# Recognition of a Eucalyptus rhamnosyltransferase by a minibinder

The target is the myricetin 3-O-rhamnosyltransferase UGT77B2-like protein of Eucalyptus grandis.

Target sequence: MPSPGEVAALAEALESTGTPFLWSLKEHMMVHMPEGFLERTGAQGKIVPWAPQSRVLSHPAYGAHVTHCGYNSVFESVAGGVPMICMPSWADNAMNARMVKEGWGIGVGVGVEGGGAITKSGMTKALEAVLRGEEGKEMRKKVGELRARLAEAAGPGGSVEADFKVLVELISAA

Starting binder sequence: SSDLPMNIYFDGESAEEMFEAVKEAFEEAKKDPEELAAMKEQFRRDNGYDPEAFAEAAAFYGVDLN

Folding the sequences together gives this model.
């Protein structure tokens, strides 16, 4: 679960950068939004209860994915050709996030300040790195190559864990 | 669970384009039983078994699954 501070930091970064967004967030987390955020950003983005992630990430309207880096989300981002901003919540997700950032070069982390708290500044830098900079261009190239390799190897259907295992093996063979 | 409700998708031309893309995904799935089943399975993995909540999610985008 993201902390109240993490929700607020992300909301502030989205608003200040003018980044269009679709944010899948459970209703009970809405109380953590900065006062007036929804009103001020109503034309910029949408908060939704759920989105079909595999379909969404395959659509050209989407250029980055903020995720806790669970197996499903990592696989679906690669399958859709979308780089990641990683906010892992626990040990297994932290290992996936390291692979995404350091192993595959298709995502970034979010900078923190003392005490390990995610900040507006850290999130803003992550958004800019993925969406606007030369680093983002390189990530898009790399995830596109992984997407193509995955499509050749994985075939239609199958379990998320089996598909993720195929992805890991493809990278390990390189 | 390995997936939590903090997925954010960026960089369309507008929020409306991103919203419409999801609506189109639901409309296409509605026409294809295999695609609809796959979408229901993704919903189940994210939220647990809850067919009313899945229908409400589609209705949020203006899509009637019935």
């Amino acid at each position: 679960m993201p902390s109240p501070g993490e929700v607020a930091a992300l909301a502030e970064a989205l608003e200040s950068t003018g980044t269009p967004f679709l944010w899948s967030l459970k209703e009970h987390m809405m109380v953590h939004m900065p006062e007036g955020f929804l009103e001020r950003t109503g034309a910029q983005g949408k908060i939704v209860p759920w989105a079909p992630q595999s379909r969404v990430l395959s659509h050209p309207a989407y250029g980055a994915h903020v995720t806790h880096c669970g197996y499903n989300s990592v696989f679906e981002s690669v399958a859709g050709g979308v780089p990641m901003i990683c906010m892992p919540s626990w040990a297994d997700n932290a290992m996936n996030a390291r692979m995404v950032k350091e192993g595959w070069g298709i995502g970034v982390g979010v900078g923190v300040e003392g005490g390990g708290a995610i900040t507006k500044s850290g999130m803003t830098k992550a958004l800019e790195a993925v969406l606007r900079g030369e680093e983002g261009k390189e990530m898009r190239k790399k995830v596109g190559e992984l997407r193509a390799r995955l499509a050749e190897a994985a075939g239609p259907g199958g379990s998320v864990e089996a598909d993720f295992k195929v992805l890991v093996e493809l990278i390990s063979a390189a | 669970s390995s997936d939590l409700p903090m997925n954010i998708y960026f960089d369309g031309e507008s929020a409306e384009e991103m919203f419409e893309a999801v609506k189109e995904a639901f409309e296409e799935a509605k026409k294809d039983p295999e695609e609809l089943a796959a979408m229901k399975e993704q919903f189940r993995r994210d939220n647990g078994y809850d067919p009313e909540a899945f229908a409400e999610a589609a209705a949020f985008y203006g899509v009637d699954l019935n």

All structures and binding outcomes described here are computed predictions rather than measurements.

## The first and second helices and the third helix face

The likely effect of Q42M is that binding gets neither stronger nor weaker. In the binder's second helix, Gln42 rests against target Trp50, Pro52 and Gln53 and hydrogen-bonds to Gln53, Ser54 and Glu76. Methionine keeps only the contacts with Trp50 and Pro52. The hydrogen bonds seem to add little, perhaps because they replace equally good bonds to water. The starting design remains the parent sequence.

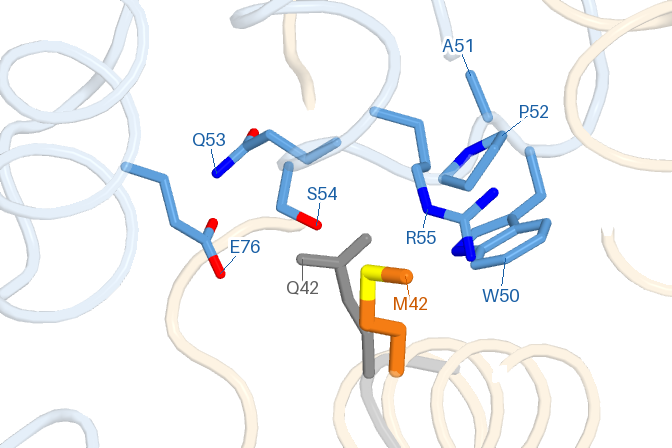
Q42M near target Trp50, Pro52, Ser54 and Glu76, with the old side chain gray, the new one orange and target residues blue. The close-ups each come from a single predicted structure, whose polar contacts are dashed; the text goes by what most predictions agree on, which may be fewer bonds.

Per the model, E24D with F60M probably impairs recognition of the target severely. Binder Glu24, in the first helix, only grazes target His59, and aspartate makes no lasting contact. Binder Phe60, in the third helix, covers target Val48 and Pro49, whereas methionine reaches only Pro49. Binder Met39 also loses target Trp50. Reduced nonpolar coverage is a plausible cause, although the substitutions are not tested apart. Both are discarded.

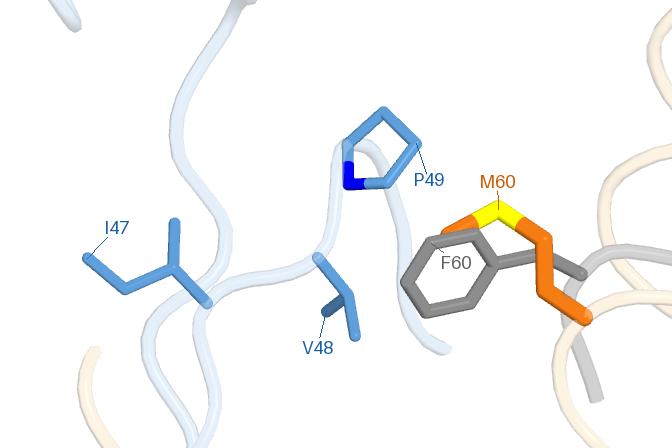
F60M beside target Ile47, Val48 and Pro49.

The binder is altered by E24R and Q42R, and its predicted grip on the target stays about as it was. Binder Arg24 is as peripheral to target His59 as glutamate was. Binder Arg42 keeps target Trp50 and forms a salt bridge with Glu76, but binder Arg45 loses its own bridge to that residue. The charge pairing appears to be exchanged without gain, and the parent sequence stands.

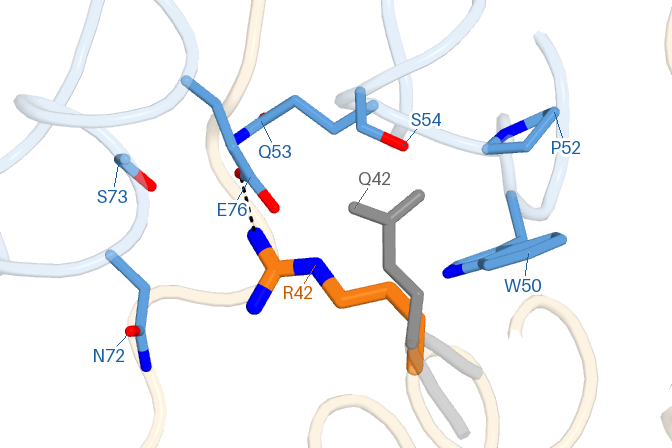
Q42R with target Trp50, Ser54 and Glu76.

## The binder strand and its flanking loops

Versus the parent sequence, the variant with Y9I and A15V is probably an equally good binder. Tyr9, on the binder's strand, pairs its backbone with target Leu22 and lies among Gln53, Val56, Leu57, Tyr62 and His65. Isoleucine instead pairs with target Ala64 and touches Leu14 and Thr19, suggesting that the strand has shifted. In the first helix, binder Val15 adds target Lys46 to alanine's contact with Gly45. Gains and losses may balance, and neither substitution is kept.

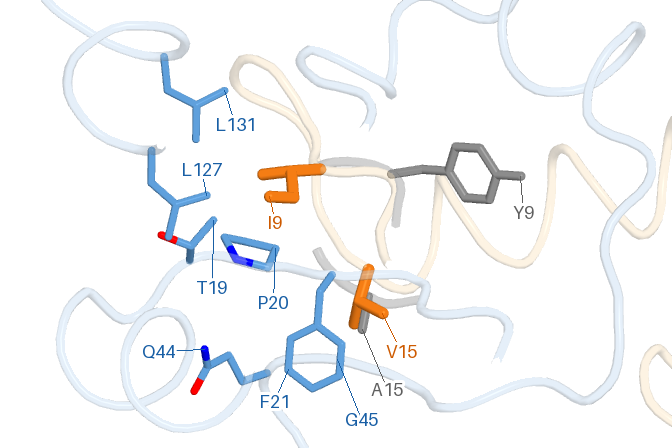
Y9I and A15V with target Thr19, Phe21 and Gly45.

For P5G, the affinity prediction is an improvement over the parent sequence. Pro5, in the loop before the binder's strand, brushes target Ser24 and Leu25, while glycine brushes Ser24, His65 and Val66. These faint contacts explain little, but glycine's flexibility may let the binder settle differently. Binder Met18 gains target Ala61, binder Val22 gains target Val56, and the strand's contacts rearrange. P5G enters the parent sequence.

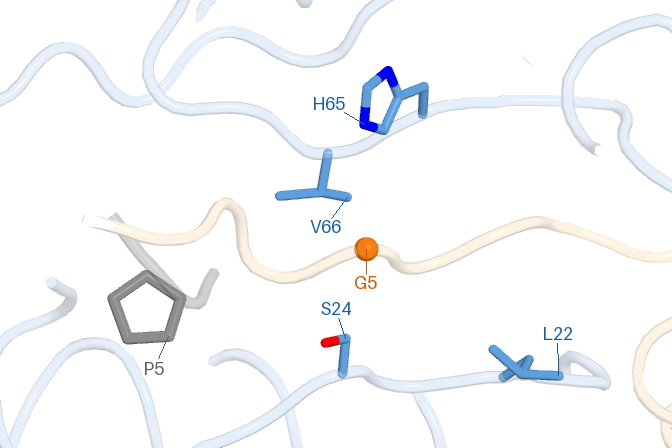
P5G near target Ser24, His65 and Val66, with the old binder laid onto the new pose.

The binder with N7M and F19E is predicted to underperform the parent sequence by a wide margin. On the strand, binder Asn7 touches target Tyr62, and methionine adds Gln53 and backbone pairing with Leu22. In the first helix, binder Phe19 lies against target Lys46 and Val48. Glutamate forms a salt bridge with Lys46 but gives up Val48. An exposed ion pair may be poor compensation for aromatic packing, though either substitution could be responsible. Neither is retained.

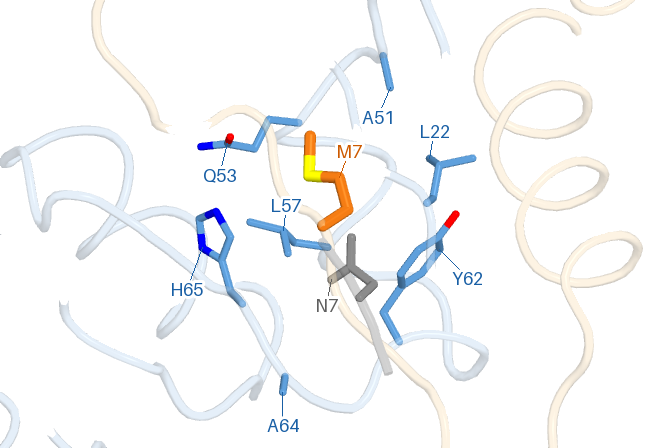
N7M among target Leu22, Gln53 and Tyr62.

The likely effect of E13L is that binding gets weaker. Glu13, in the loop after the binder's strand, scarcely meets target Pro20. Leucine reaches target Ala61, but binder Met18 loses that same residue. Binder Val22 also leaves target Val56, and contacts along the strand change. A bulky nonpolar group here may compete with the first helix for the same surface. Glu13 stays.

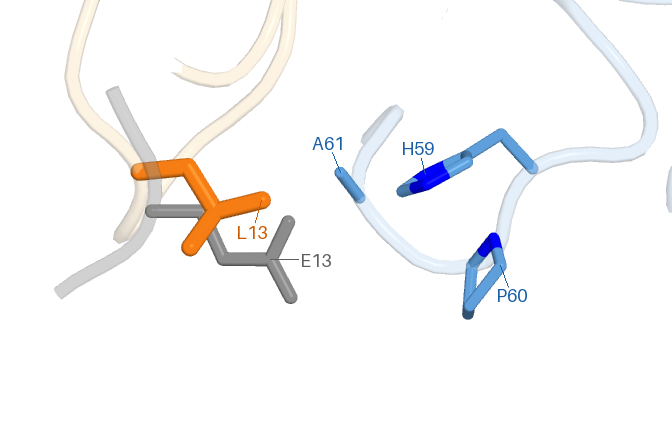
E13L beside target His59, Pro60 and Ala61.

## The helical surface and neighboring loops

Per the model, Q42R on its own probably leaves recognition of the target intact. In this parent sequence, binder Gln42 contacts target Trp50 and Pro52 and hydrogen-bonds to Ser54 and Glu76. Arginine retains Trp50 and makes a salt bridge with Glu76. The charge complements the target but seems only to offset the contacts surrendered, and it is not adopted.

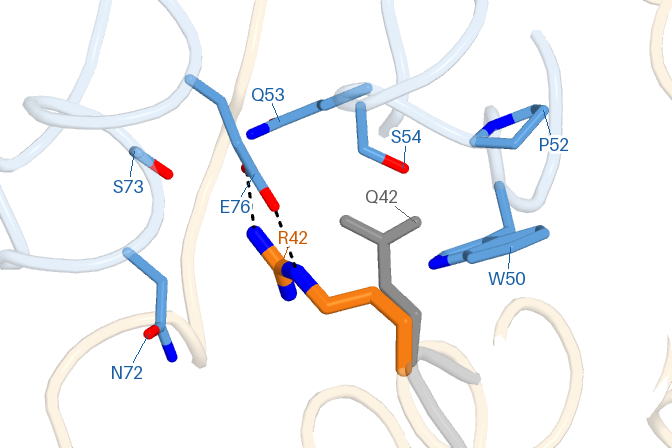
Q42R near target Trp50, Pro52 and Glu76.

The binder is altered by E13A and Q42I, leaving its modelled grip essentially unchanged. Binder Ala13 touches target Ala61 without displacing Met18 of the binder, consistent with a small side chain fitting where leucine crowds. Binder Ile42 loses glutamine's hydrogen bonds and keeps only target Trp50, the contact shared by every residue tried at this position. The parent sequence is unchanged.

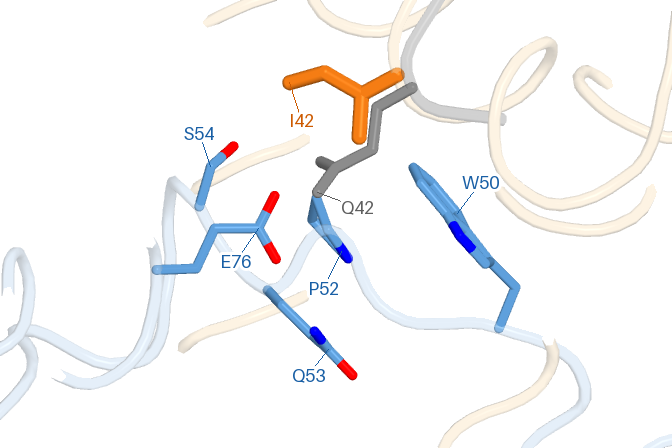
Q42I with target Trp50, Pro52 and Ser54.

Versus the parent sequence, the variant with L4P and V22E is probably a much weaker binder. Leu4, in the binder's opening loop, has no persistent partner, and proline only skims target Ser24. Binder Val22, in the first helix, sits against target Pro52 and Val56. Glutamate lies among target Leu22, Ala51 and Val56 and hydrogen-bonds to Tyr62. Burying a carboxylate in such nonpolar surroundings is usually costly, making V22E the likelier cause, though it is not isolated. Both are dropped.

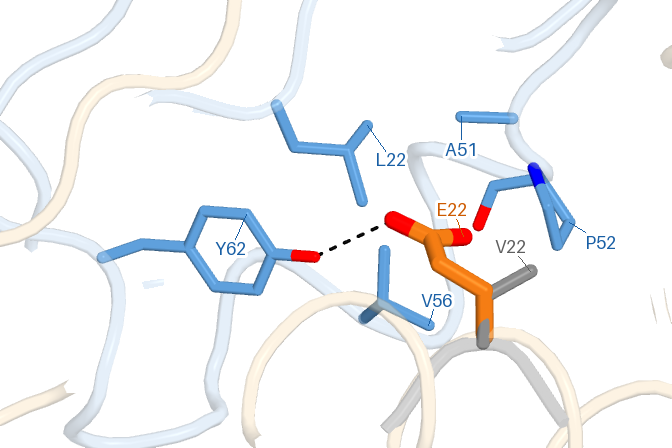
V22E among target Leu22, Ala51, Pro52, Val56 and Tyr62.

For E13S with F54P, the affinity prediction is a decline from the parent sequence. Binder Ser13 reaches target Ala61, as the tolerated alanine does. Phe54, in the binder's third helix, lies against target Trp50, a contact that proline loses. Proline also lacks the amide hydrogen that a helix uses for backbone bonding. F54P is thus the more plausible cause, but the pair cannot settle the matter, and neither is kept.

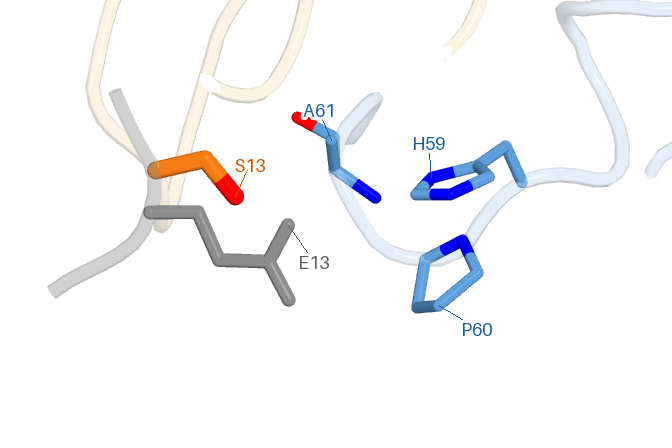
E13S beside target His59, Pro60 and Ala61.

The binder with L4E is expected to match the parent sequence. Where binder Leu4 has no stable contact, glutamate makes only glancing ones with target Met1 and His68. This loop position probably stays in solvent, where a charge costs little and earns little. Leucine remains.

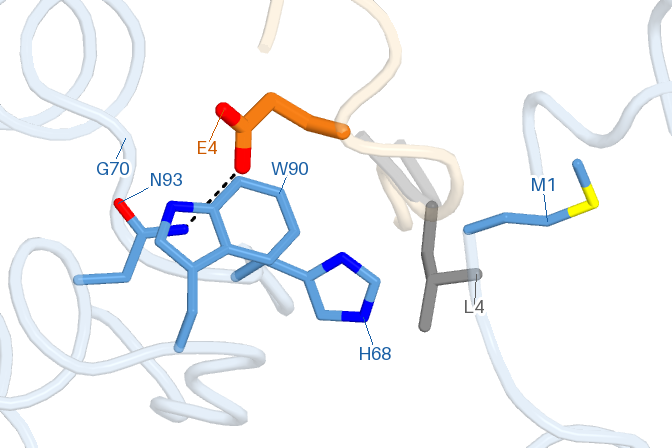
L4E near target Met1 and His68, with the old binder laid onto the new pose.

The likely effect of F43I is that binding gets much weaker. In the binder's second helix, both phenylalanine and isoleucine contact target Trp50. Elsewhere, binder Gln42 loses target Pro52, and the first helix loses target Ala61 and Val56. A flat ring may fit the tryptophan and support the binder's helices better than a branched side chain, although the contacts alone do not explain so large a change. Phe43 is retained.

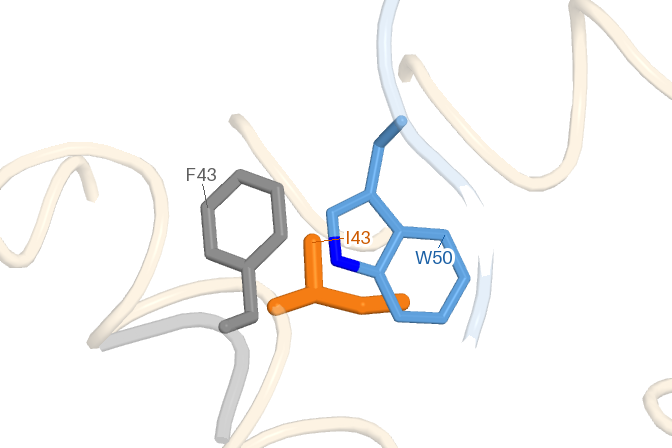
F43I against target Trp50.

## The strand edge, loops and third helix

Per the model, Y9Q probably leaves recognition of the target intact. In the present parent sequence, binder Tyr9 touches only target Pro20. Glutamine pairs its backbone with target Leu22 and meets Leu57 and Tyr62. Taken with the earlier isoleucine variant, this suggests that the strand can sit in different ways and does not depend on an aromatic ring here. Tyrosine stays.

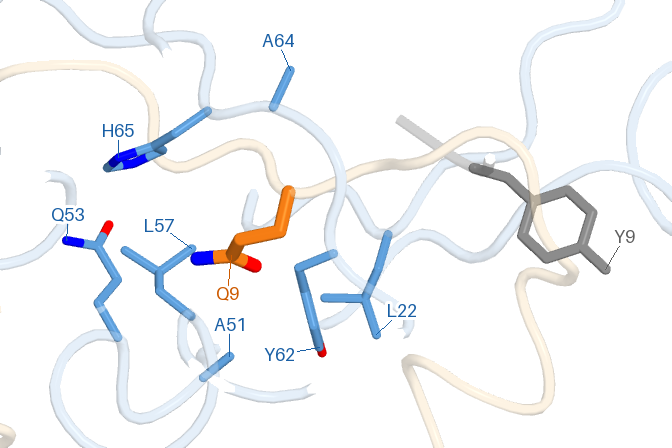
Y9Q near target Leu22, Leu57 and Tyr62, with the old binder laid onto the new pose.

The binder is altered by F10L, and its predicted grip is thereby tightened. Phe10, on the binder's strand, lies against target Gly63, Leu131 and Arg140. Leucine settles among target Thr19, Phe21, Ala64 and Val66, and its backbone hydrogen-bonds to Gly63 and Ala64. Binder Asp11 also gains backbone pairing with target Pro20. The smaller, more flexible side chain may fit this largely nonpolar pocket while letting the strands align. F10L joins P5G in the parent sequence.

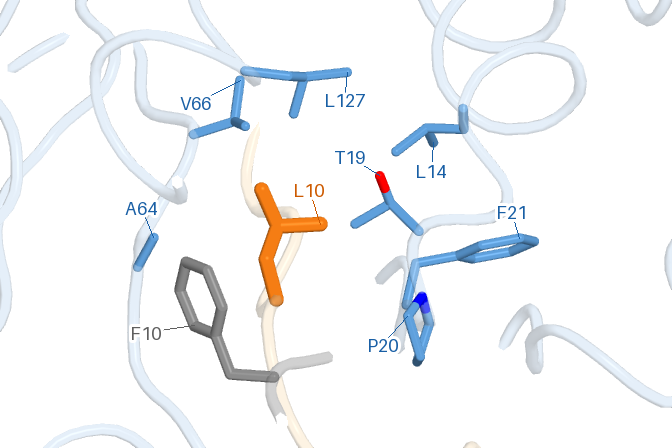
F10L among target Thr19, Phe21, Ala64 and Val66, with the old binder laid onto the new pose.

Versus the parent sequence, the variant with D11S and A57V is probably the stronger binder. Just after the strand, binder Asp11 lies against target Gly63 and Leu131. Serine preserves the backbone pairing with target Pro20 and hydrogen-bonds to the backbone of Ala61, while binder Leu10 gains target Leu127 and Leu131. In the third helix, binder Ala57 hardly reaches target Trp50, whereas valine contacts both Pro49 and Trp50. Removing a charge beside a leucine and filling a nonpolar gap could each help, and their shares are unknown. Both are carried forward.

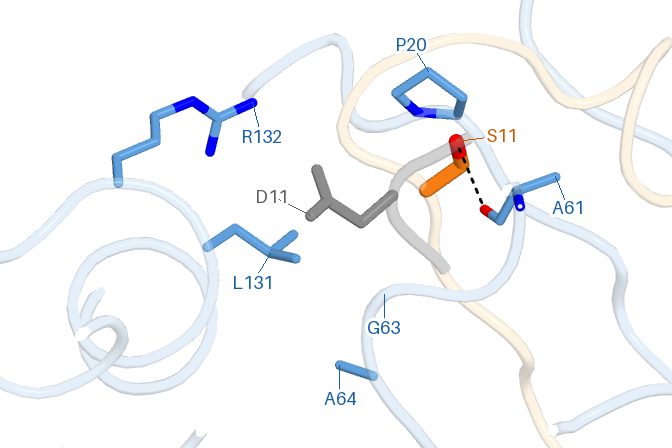
D11S with target Pro20, Ala61, Gly63 and Leu131.

For L4A, the affinity prediction shows no real departure from the parent sequence. Binder Leu4 grazes target Met1, and alanine grazes target Lys26. As with glutamate, the side chain in this loop seems to matter little, and the substitution is not taken up.

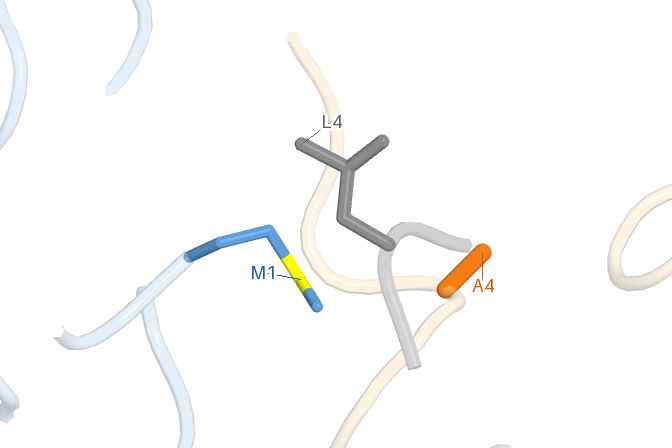
L4A near target Met1.

## The interface as a whole

The best design carries P5G, F10L, D11S and A57V. It is predicted to bind far better than the starting design, and its interface is modelled with confidence.

Final binder sequence: SSDLGMNIYLSGESAEEMFEAVKEAFEEAKKDPEELAAMKEQFRRDNGYDPEAFAEVAAFYGVDLN

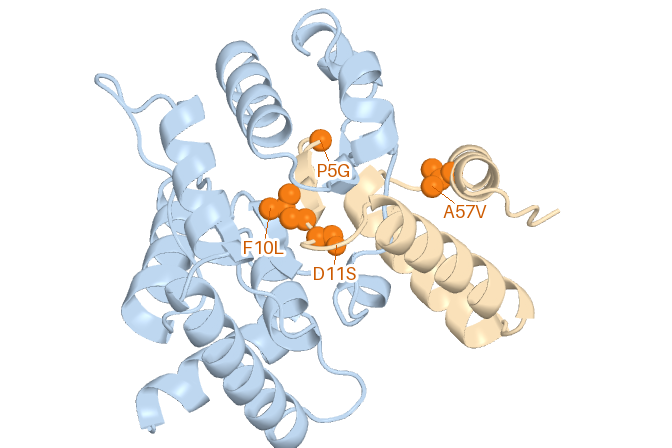
The final complex, with the target pale blue, the binder pale orange and side chains that differ from the start as orange spheres.

The predictions favor a binder strand, spanning positions 7 to 11, whose backbone pairs with target Pro20, Leu22, Ser24, Gly63, Ala64 and Val66. Binder Met6, Ile8 and Leu10 supply nonpolar side chains, with leucine preferred to phenylalanine at position 10. Glycine is favored over proline at position 5, and serine at 11 is favored in combination with valine at 57.

They also favor a nonpolar cover over target Val48 to Pro52, centered on Trp50. The clearest preference is for the aromatic ring of binder Phe43. Evidence from paired substitutions supports keeping phenylalanine at binder positions 19, 54 and 60 and a small nonpolar residue at 22. Binder positions 4, 9 and 42 accept varied side chains, and new salt bridges bring no predicted gain in the variants that form them. The changes to avoid are a bulky nonpolar residue at binder position 13, loss of the ring at 43 and, less certainly, acidic residues at 19 or 22 and proline in the third helix.